Scientist: The target is the recombination enhancement function (Ref) nuclease: MRSGWRLSDIMQSIINGNRKDRCYICGRYGSMQEHHMMHGTANRRNAEHYGLKVYLCPRCHHRVHCEPGGELDLELKKLAQAEFERKWGHKEWMKVFQKNYL

The starting nanobody, numbered sequentially like the target, is: QVQLVESGGGVVQPGRSLRLSCAASGSYPFFPFMGWYRQAPGKQRELVASISYDSSNINYADSVKGRFTISRDNSKNTMYLQMNSLKPEDTAVYYCYAATGFYSGSVSDGGYAYWGQGTQVTVSS

Co-folded model of the target and the binder:
């Protein structure tokens, strides 16, 4: 399954209502930065592949990065797992990311 | 599947206060947008107040500014509307709204937006 993914299958975020012009955390309009919801060398690559990405304003993106394991970071990881599992299931999540946030 | 349950509605005299609550249940952990809407008989449903996930972006309808306060507690997945100095024109059914993202127009997919069943607020002498 993973080795058969097409490039078009990995370019879109699977997080519904994720807008390039609006911060997913604070809802303000503006110029957004792309945030990979899972961190680490392999996890970041898999987050890109599976579309586990949201758009955040610079302030909110900074807040998430400055507090690894903080409340915002953990809630976004829970969201990433929830949306991943709707498509591919819990067993696949654990195979790919090896940690349960839900 | 998410369910939204409103509470706190009732009948009160003008000038009094009510506090509405909306508890979200289910497994979905994140609502970037939550809000209160209201609909009076014969009128269109209107946004009363909205709040971002981190409570840093709050909007109010002009008719309620200074009187109503929206808040949310993400640890309880609960949103509140404190309604002070109530007026007869605030009489309406109040609906809780929560969305999994920012959508233009009406969203009917259960995975995108949720509405509560509504709670009646009646302000009369």
């Amino acid at each position: 399954m993973r080795s058969g993914w097409r490039l078009s299958d990995i370019m879109q975020s699977i997080i519904n209502g994720n807008r390039k012009d609006r911060c997913y955390i604070c809802g303000r309009y503006g110029s957004m930065q792309e945030h990979h919801m899972m961190h680490g060398t392999a996890n970041r690559r898999n987050a890109e592949h599976y579309g586990l990405k949201v758009y955040l304003c610079p302030r909110c993106h900074h807040r998430v990065h400055c507090e690894p394991g903080g409340e915002l970071d953990l809630e976004l990881k829970k969201l990433a797992q929830a949306e991943f599992e709707r498509k591919w299931g819990h067993k696949e999540w654990m195979k790919v990311f090896q940690k349960n946030y839900l | 599947q998410v369910q939204l349950v409103e509470s706190g509605g009732g009948v009160v005299q003008p000038g009094r206060s009510l506090r509405l609550s909306c508890a979200a249940s289910g497994s979905y952990p994140f609502f970037p947008f939550m809000g209160w809407y209201r609909q009076a008989p014969g009128k269109q449903r209107e946004l009363v107040a909205s709040i971002s996930y981190d409570s840093s972006n709050i909007n109010y309808a002009d008719s309620v500014k200074g009187r109503f306060t929206i808040s949310r507690d993400n640890s309880k997945n609960t949103m509140y509307l404190q309604m002070n100095s109530l007026k007869p024109e605030d009489t309406a059914v109040y609906y809780c709204y929560a969305a999994t993202g920012f959508y233009s127009g009406s969203v009917s997919d259960g995975g995108y937006a949720y509405w509560g069943q509504g709670t009646q607020v009646t302000v009369s002498s």

Colleague: The structures and binding effects are computed estimates that only experiments could confirm.

Scientist: If F30M and T100P go into the binder, is the complex more or less stable?

Colleague: Less stable, by prediction. In CDR1, M30 keeps phenylalanine's contacts with target L76 and L79 but loses Y24 and E75. In CDR3, P100 rests against target N16 instead of hydrogen-bonding to Y24. Binder F102 and Y103 also lose contacts, including a backbone bond to target G17.

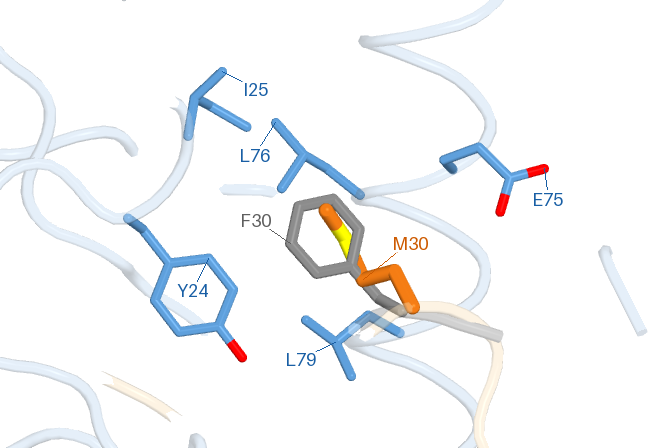
F30M, with the old side chain gray, the new one orange, and target Y24, I25, E75, L76 and L79 blue. Only one of the repeated predictions is pictured each time, with dashes for its possible hydrogen bonds; some don't hold up in repeat predictions, and the text doesn't count them.

Scientist: Is the variant with I58T and T100P a stronger binder?

Colleague: No, it's predicted to be weaker. Binder position 58 has no steady contact either way. P100 keeps the backbone bond to target Y24 this time, but binder P29 loses target L79 and binder F102 loses target R19. Proline may constrain CDR3 unfavorably, though neither trial isolates it.

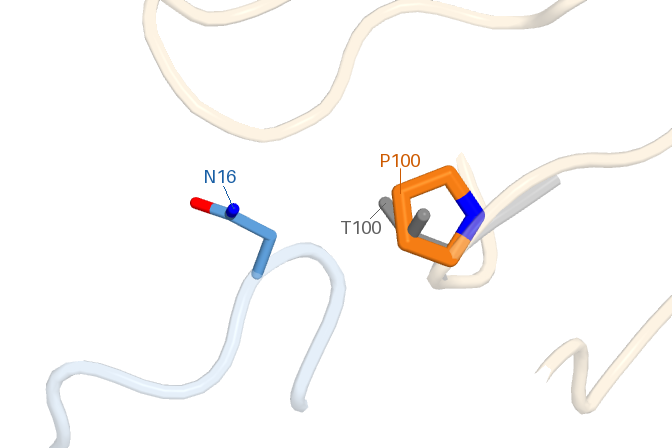
T100P beside target N16.

Scientist: Is P29I with F30M better, worse or the same as the running best?

Colleague: Better in the predictions, so both carry forward. I29 gives up proline's contacts with target K78 and L79, while M30 lies against Y24, L76 and L79, a hydrophobic patch suited to flexible methionine. Binder Y28 leaves target E83 to hydrogen-bond with E75 and touch K78. That rearrangement may explain the gain, but neither substitution can take sole credit.

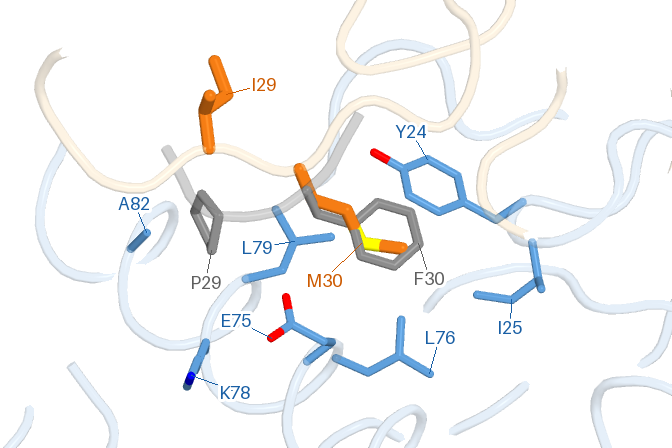
P29I and F30M with target Y24, E75, L76, K78 and L79.

Scientist: Would S52L and Y112Q make the complex more or less stable?

Colleague: Far less stable, as modelled, with no reliable placement of the binder. In CDR2, S52 sits against target C26 and bonds to its backbone; in CDR3, Y112 touches target N16. Leucine may crowd the first site, and glutamine removes a broad ring from the second.

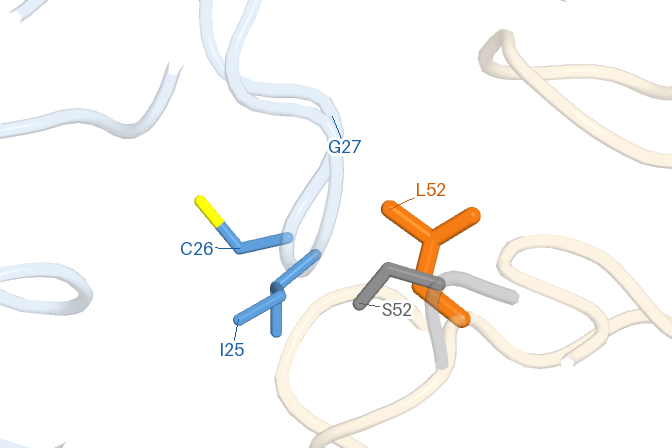
S52L beside target I25, C26 and G27.

Scientist: Does Y112L alone give a stronger binder?

Colleague: No, predicted binding is weaker. Tyrosine rests against target N16, whereas leucine only grazes it, which suggests the ring's reach matters.

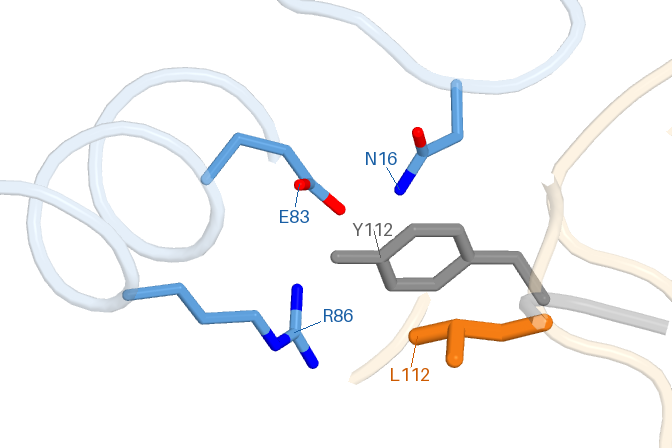
Y112L with target N16, E83 and R86.

Scientist: How does N57Q with G101W compare with the running best?

Colleague: Far worse computationally, with no clear binding arrangement. Binder N57 bonds to the backbone of target C26 and leans on R28, while binder G101 skims target N16, G17 and Y24. The longer amide may miss its bond, or tryptophan may lack room.

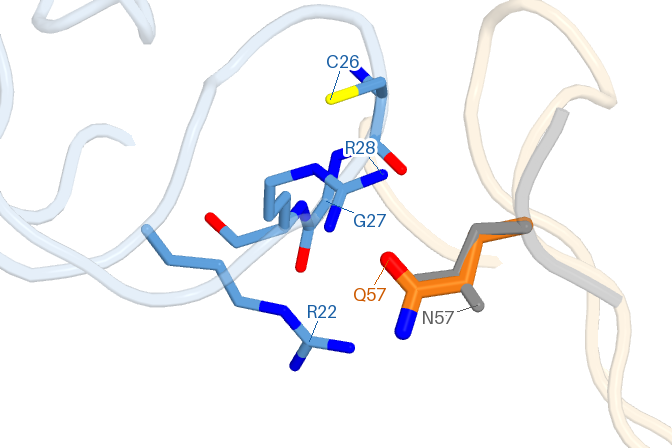
N57Q near target R22, C26, G27 and R28.

Scientist: With S52D, is the complex more or less stable?

Colleague: Far less stable, by prediction, and its geometry becomes uncertain. Serine fits closely against target C26. Aspartate, like the earlier leucine, is larger, so space may be limiting; its charge could also be costly beside the target backbone.

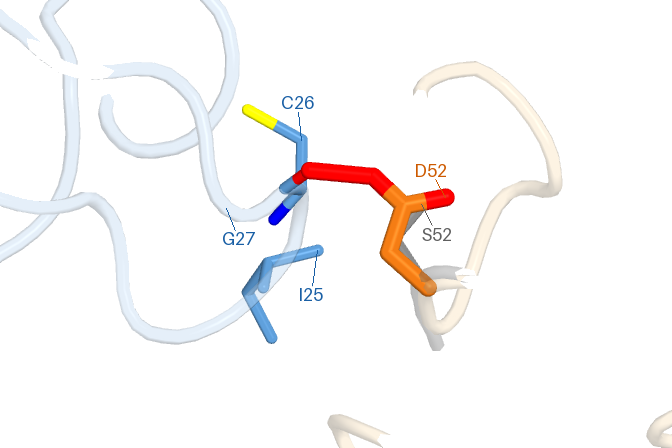
S52D beside target I25, C26 and G27.

Scientist: Is the F102Y variant a stronger binder?

Colleague: Yes, it's predicted to be stronger and becomes the running best. Tyrosine keeps the backbone bond to target G17 and the contacts with R19, R22, Y24 and G27, while binder S52 loses its bond to target C26. The hydroxyl may suit the polar surroundings, but no new contact explains the gain.

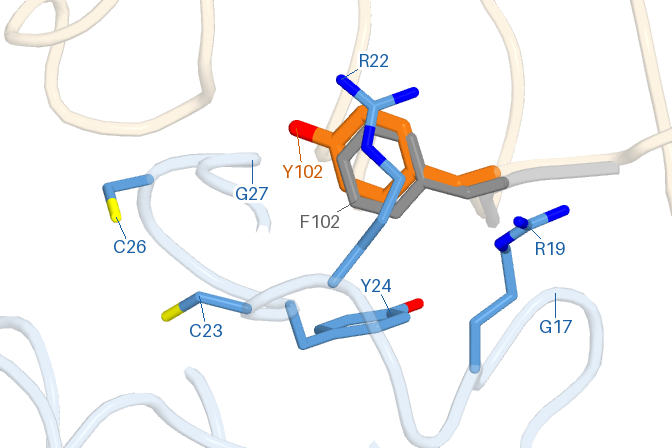
F102Y among target G17, R19, R22, Y24 and G27.

Scientist: Is M30S with S56A better, worse or the same?

Colleague: Far worse as computed, without a trustworthy pose. Binder M30 covers target Y24 and L79, which small, polar serine probably cannot do. Binder S56 makes a backbone bond to target R28 that alanine could in principle keep, but the two effects aren't separated.

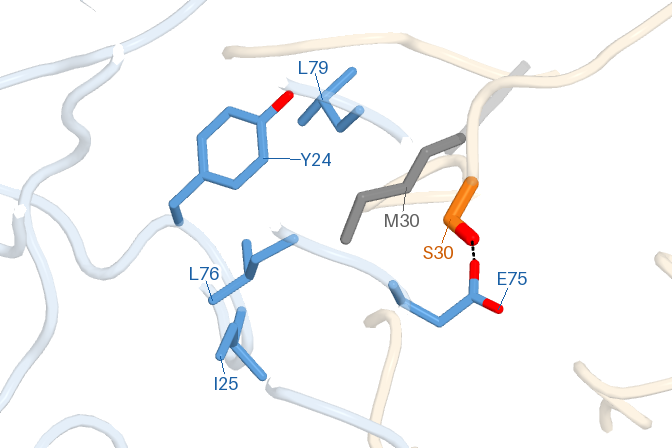
M30S with target Y24, I25, E75, L76 and L79.

Scientist: If F31L and P32T go in, what happens to the complex's stability?

Colleague: It's predicted to rise, and both are kept. Binder position 31 has no steady contact before or after, and T32 touches target Y24 as proline does. Binder Y53 loses its packing against target I25, and binder T100 its bond to Y24. These contacts don't explain the improvement; CDR1 may simply settle more comfortably.

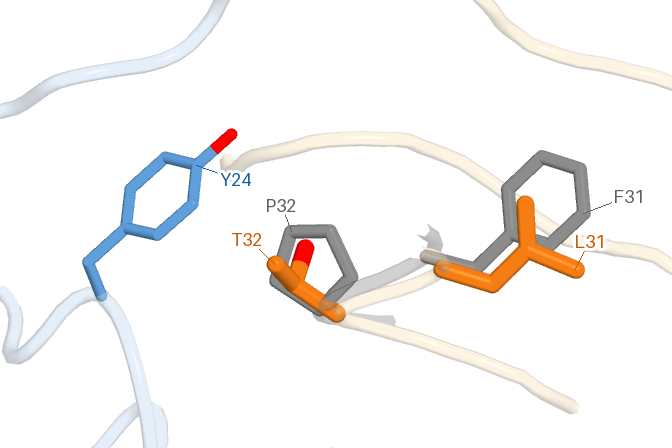
F31L and P32T with target Y24.

Scientist: Do F33L and G110N make a stronger binder?

Colleague: No, it's expected to bind about as well, so neither is kept. Neither position steadily touches the target before or after, although binder S56 loses a hydrogen bond to target R28.

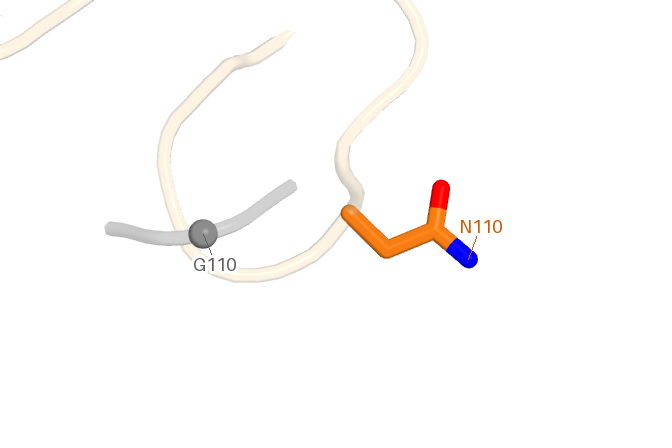
G110N, with the old binder laid onto the new pose and no target residue close enough to draw.

Scientist: Is D54E with N57Q better or worse than the running best?

Colleague: Far worse in the predictions, with no dependable placement. Binder D54 forms a salt bridge with target R63 and touches I25 and C26, while binder N57 bonds to the C26 backbone. Each substitution keeps the functional group but adds a carbon, suggesting that length matters at one or both sites.

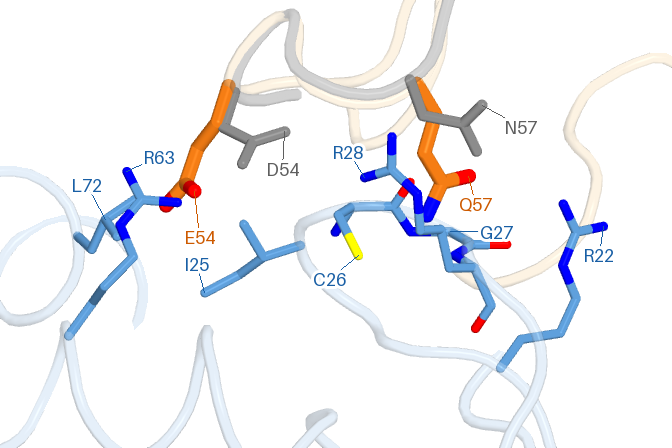
D54E and N57Q laid onto the earlier pose, near target I25, C26, R28 and R63.

Scientist: Would Y53M and S56R leave the complex more or less stable?

Colleague: Far less stable, as modelled, and the pose is unresolved. Binder Y53 pairs its backbone with target I25 and lies against L72 and E75; binder S56 hydrogen-bonds to target R28. Methionine removes the ring, and arginine could be repelled by R28; either might be responsible.

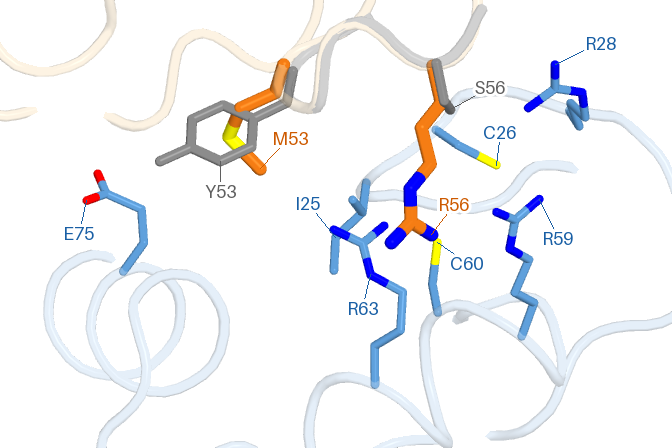
Y53M and S56R laid onto the earlier pose, near target I25, R28, R63 and E75.

Scientist: Is the variant with D54I and Y102Q stronger?

Colleague: No, it's predicted to be far weaker, with no convincing fit. Isoleucine cannot replace aspartate's salt bridge to target R63, and glutamine lacks the ring that lies against target R22, Y24 and G27. Both losses may contribute.

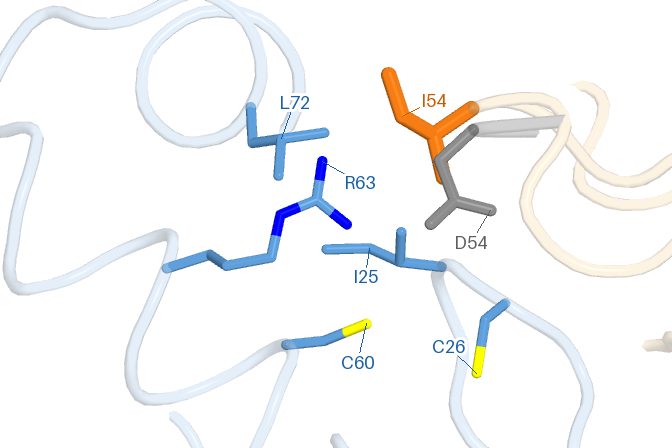
D54I laid onto the earlier pose, near target I25, C26, C60, R63 and L72.

Scientist: Is L31Y with Y112N better, worse or the same?

Colleague: Far worse, by prediction. Binder position 31 still makes no steady contact. In the running best, Y112 touches target N16 and also packs against and hydrogen-bonds to R86; shorter asparagine keeps only N16. That fits a need for reach, though Y31 could also disturb CDR1.

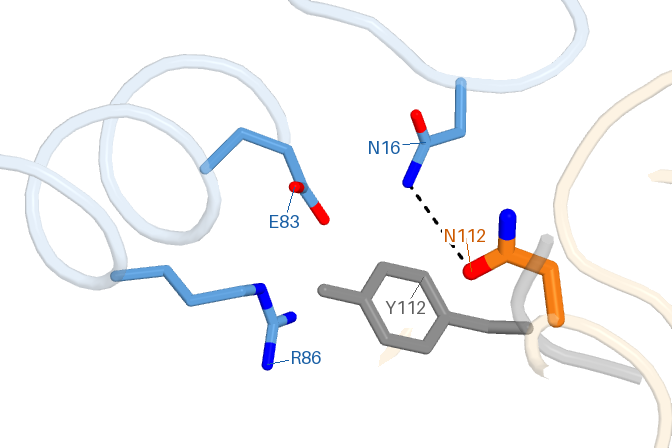
Y112N with target N16, E83 and R86.

Scientist: With D54Q and Y103H, is the complex more or less stable?

Colleague: Far less stable as computed, and the binder sits differently. Q54 leaves target I25, C26 and R63 for a backbone bond to E75 and contacts with K78 and L79. H103 loses tyrosine's hold on target N16, G17 and R19. Losing the charge, the larger ring or both may undo the original arrangement.

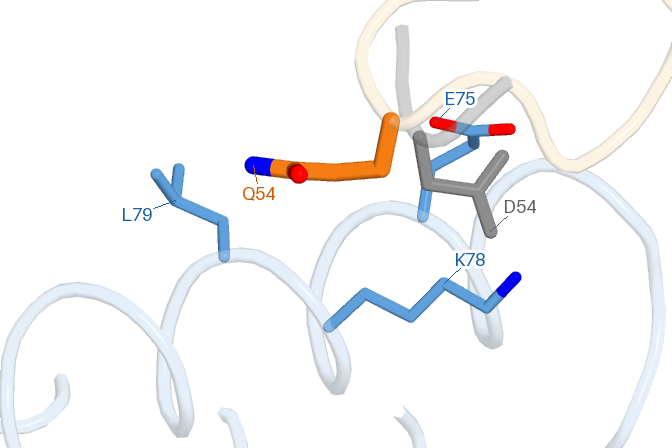
D54Q near target E75, K78 and L79, with the old binder laid onto the new pose.

Scientist: Which design is best overall?

Colleague: The one carrying P29I, F30M, F31L, P32T and F102Y. It has a confidently modelled interface and is predicted to bind far better than the start: QVQLVESGGGVVQPGRSLRLSCAASGSYIMLTFMGWYRQAPGKQRELVASISYDSSNINYADSVKGRFTISRDNSKNTMYLQMNSLKPEDTAVYYCYAATGYYSGSVSDGGYAYWGQGTQVTVSS

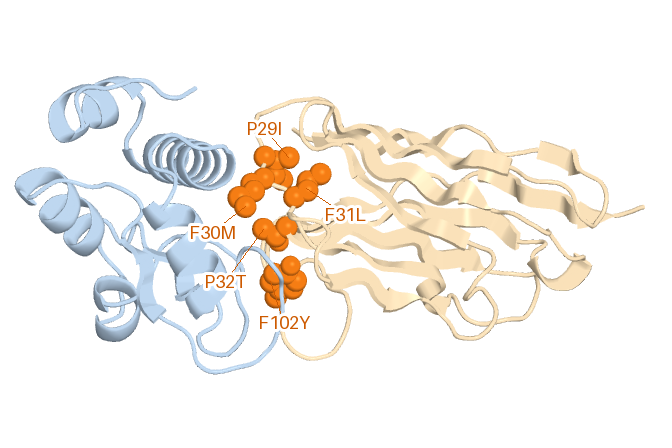
The final complex, with the target pale blue, the binder pale orange and the changed side chains as orange spheres.

Scientist: What does this target want from a binder?

Colleague: In CDR1, the predictions favor a hydrophobic side chain such as M30 against target Y24, L76 and L79, with binder Y28 bonding to target E75 and lying along K78 and L79. Replacing this loop's prolines is favored, though only seen alongside neighboring substitutions.

In CDR2, they favor Y53 against target L72 and E75, with short polar side chains around it: binder S52 and N57 at target C26, binder S56 at target R28, and binder D54 paired with target R63.

In CDR3, they favor tyrosines: Y102 against target R22, Y24 and G27, binder Y103 against target N16 and G17, and binder Y112 reaching target N16 and R86.

Single substitutions argue against aspartate at binder position 52 and leucine at 112. Paired ones suggest, less certainly, avoiding larger residues at the short CDR2 positions, loss of the charge at 54, serine at 30, proline at 100, bulk at 101 and replacement of the interface tyrosines.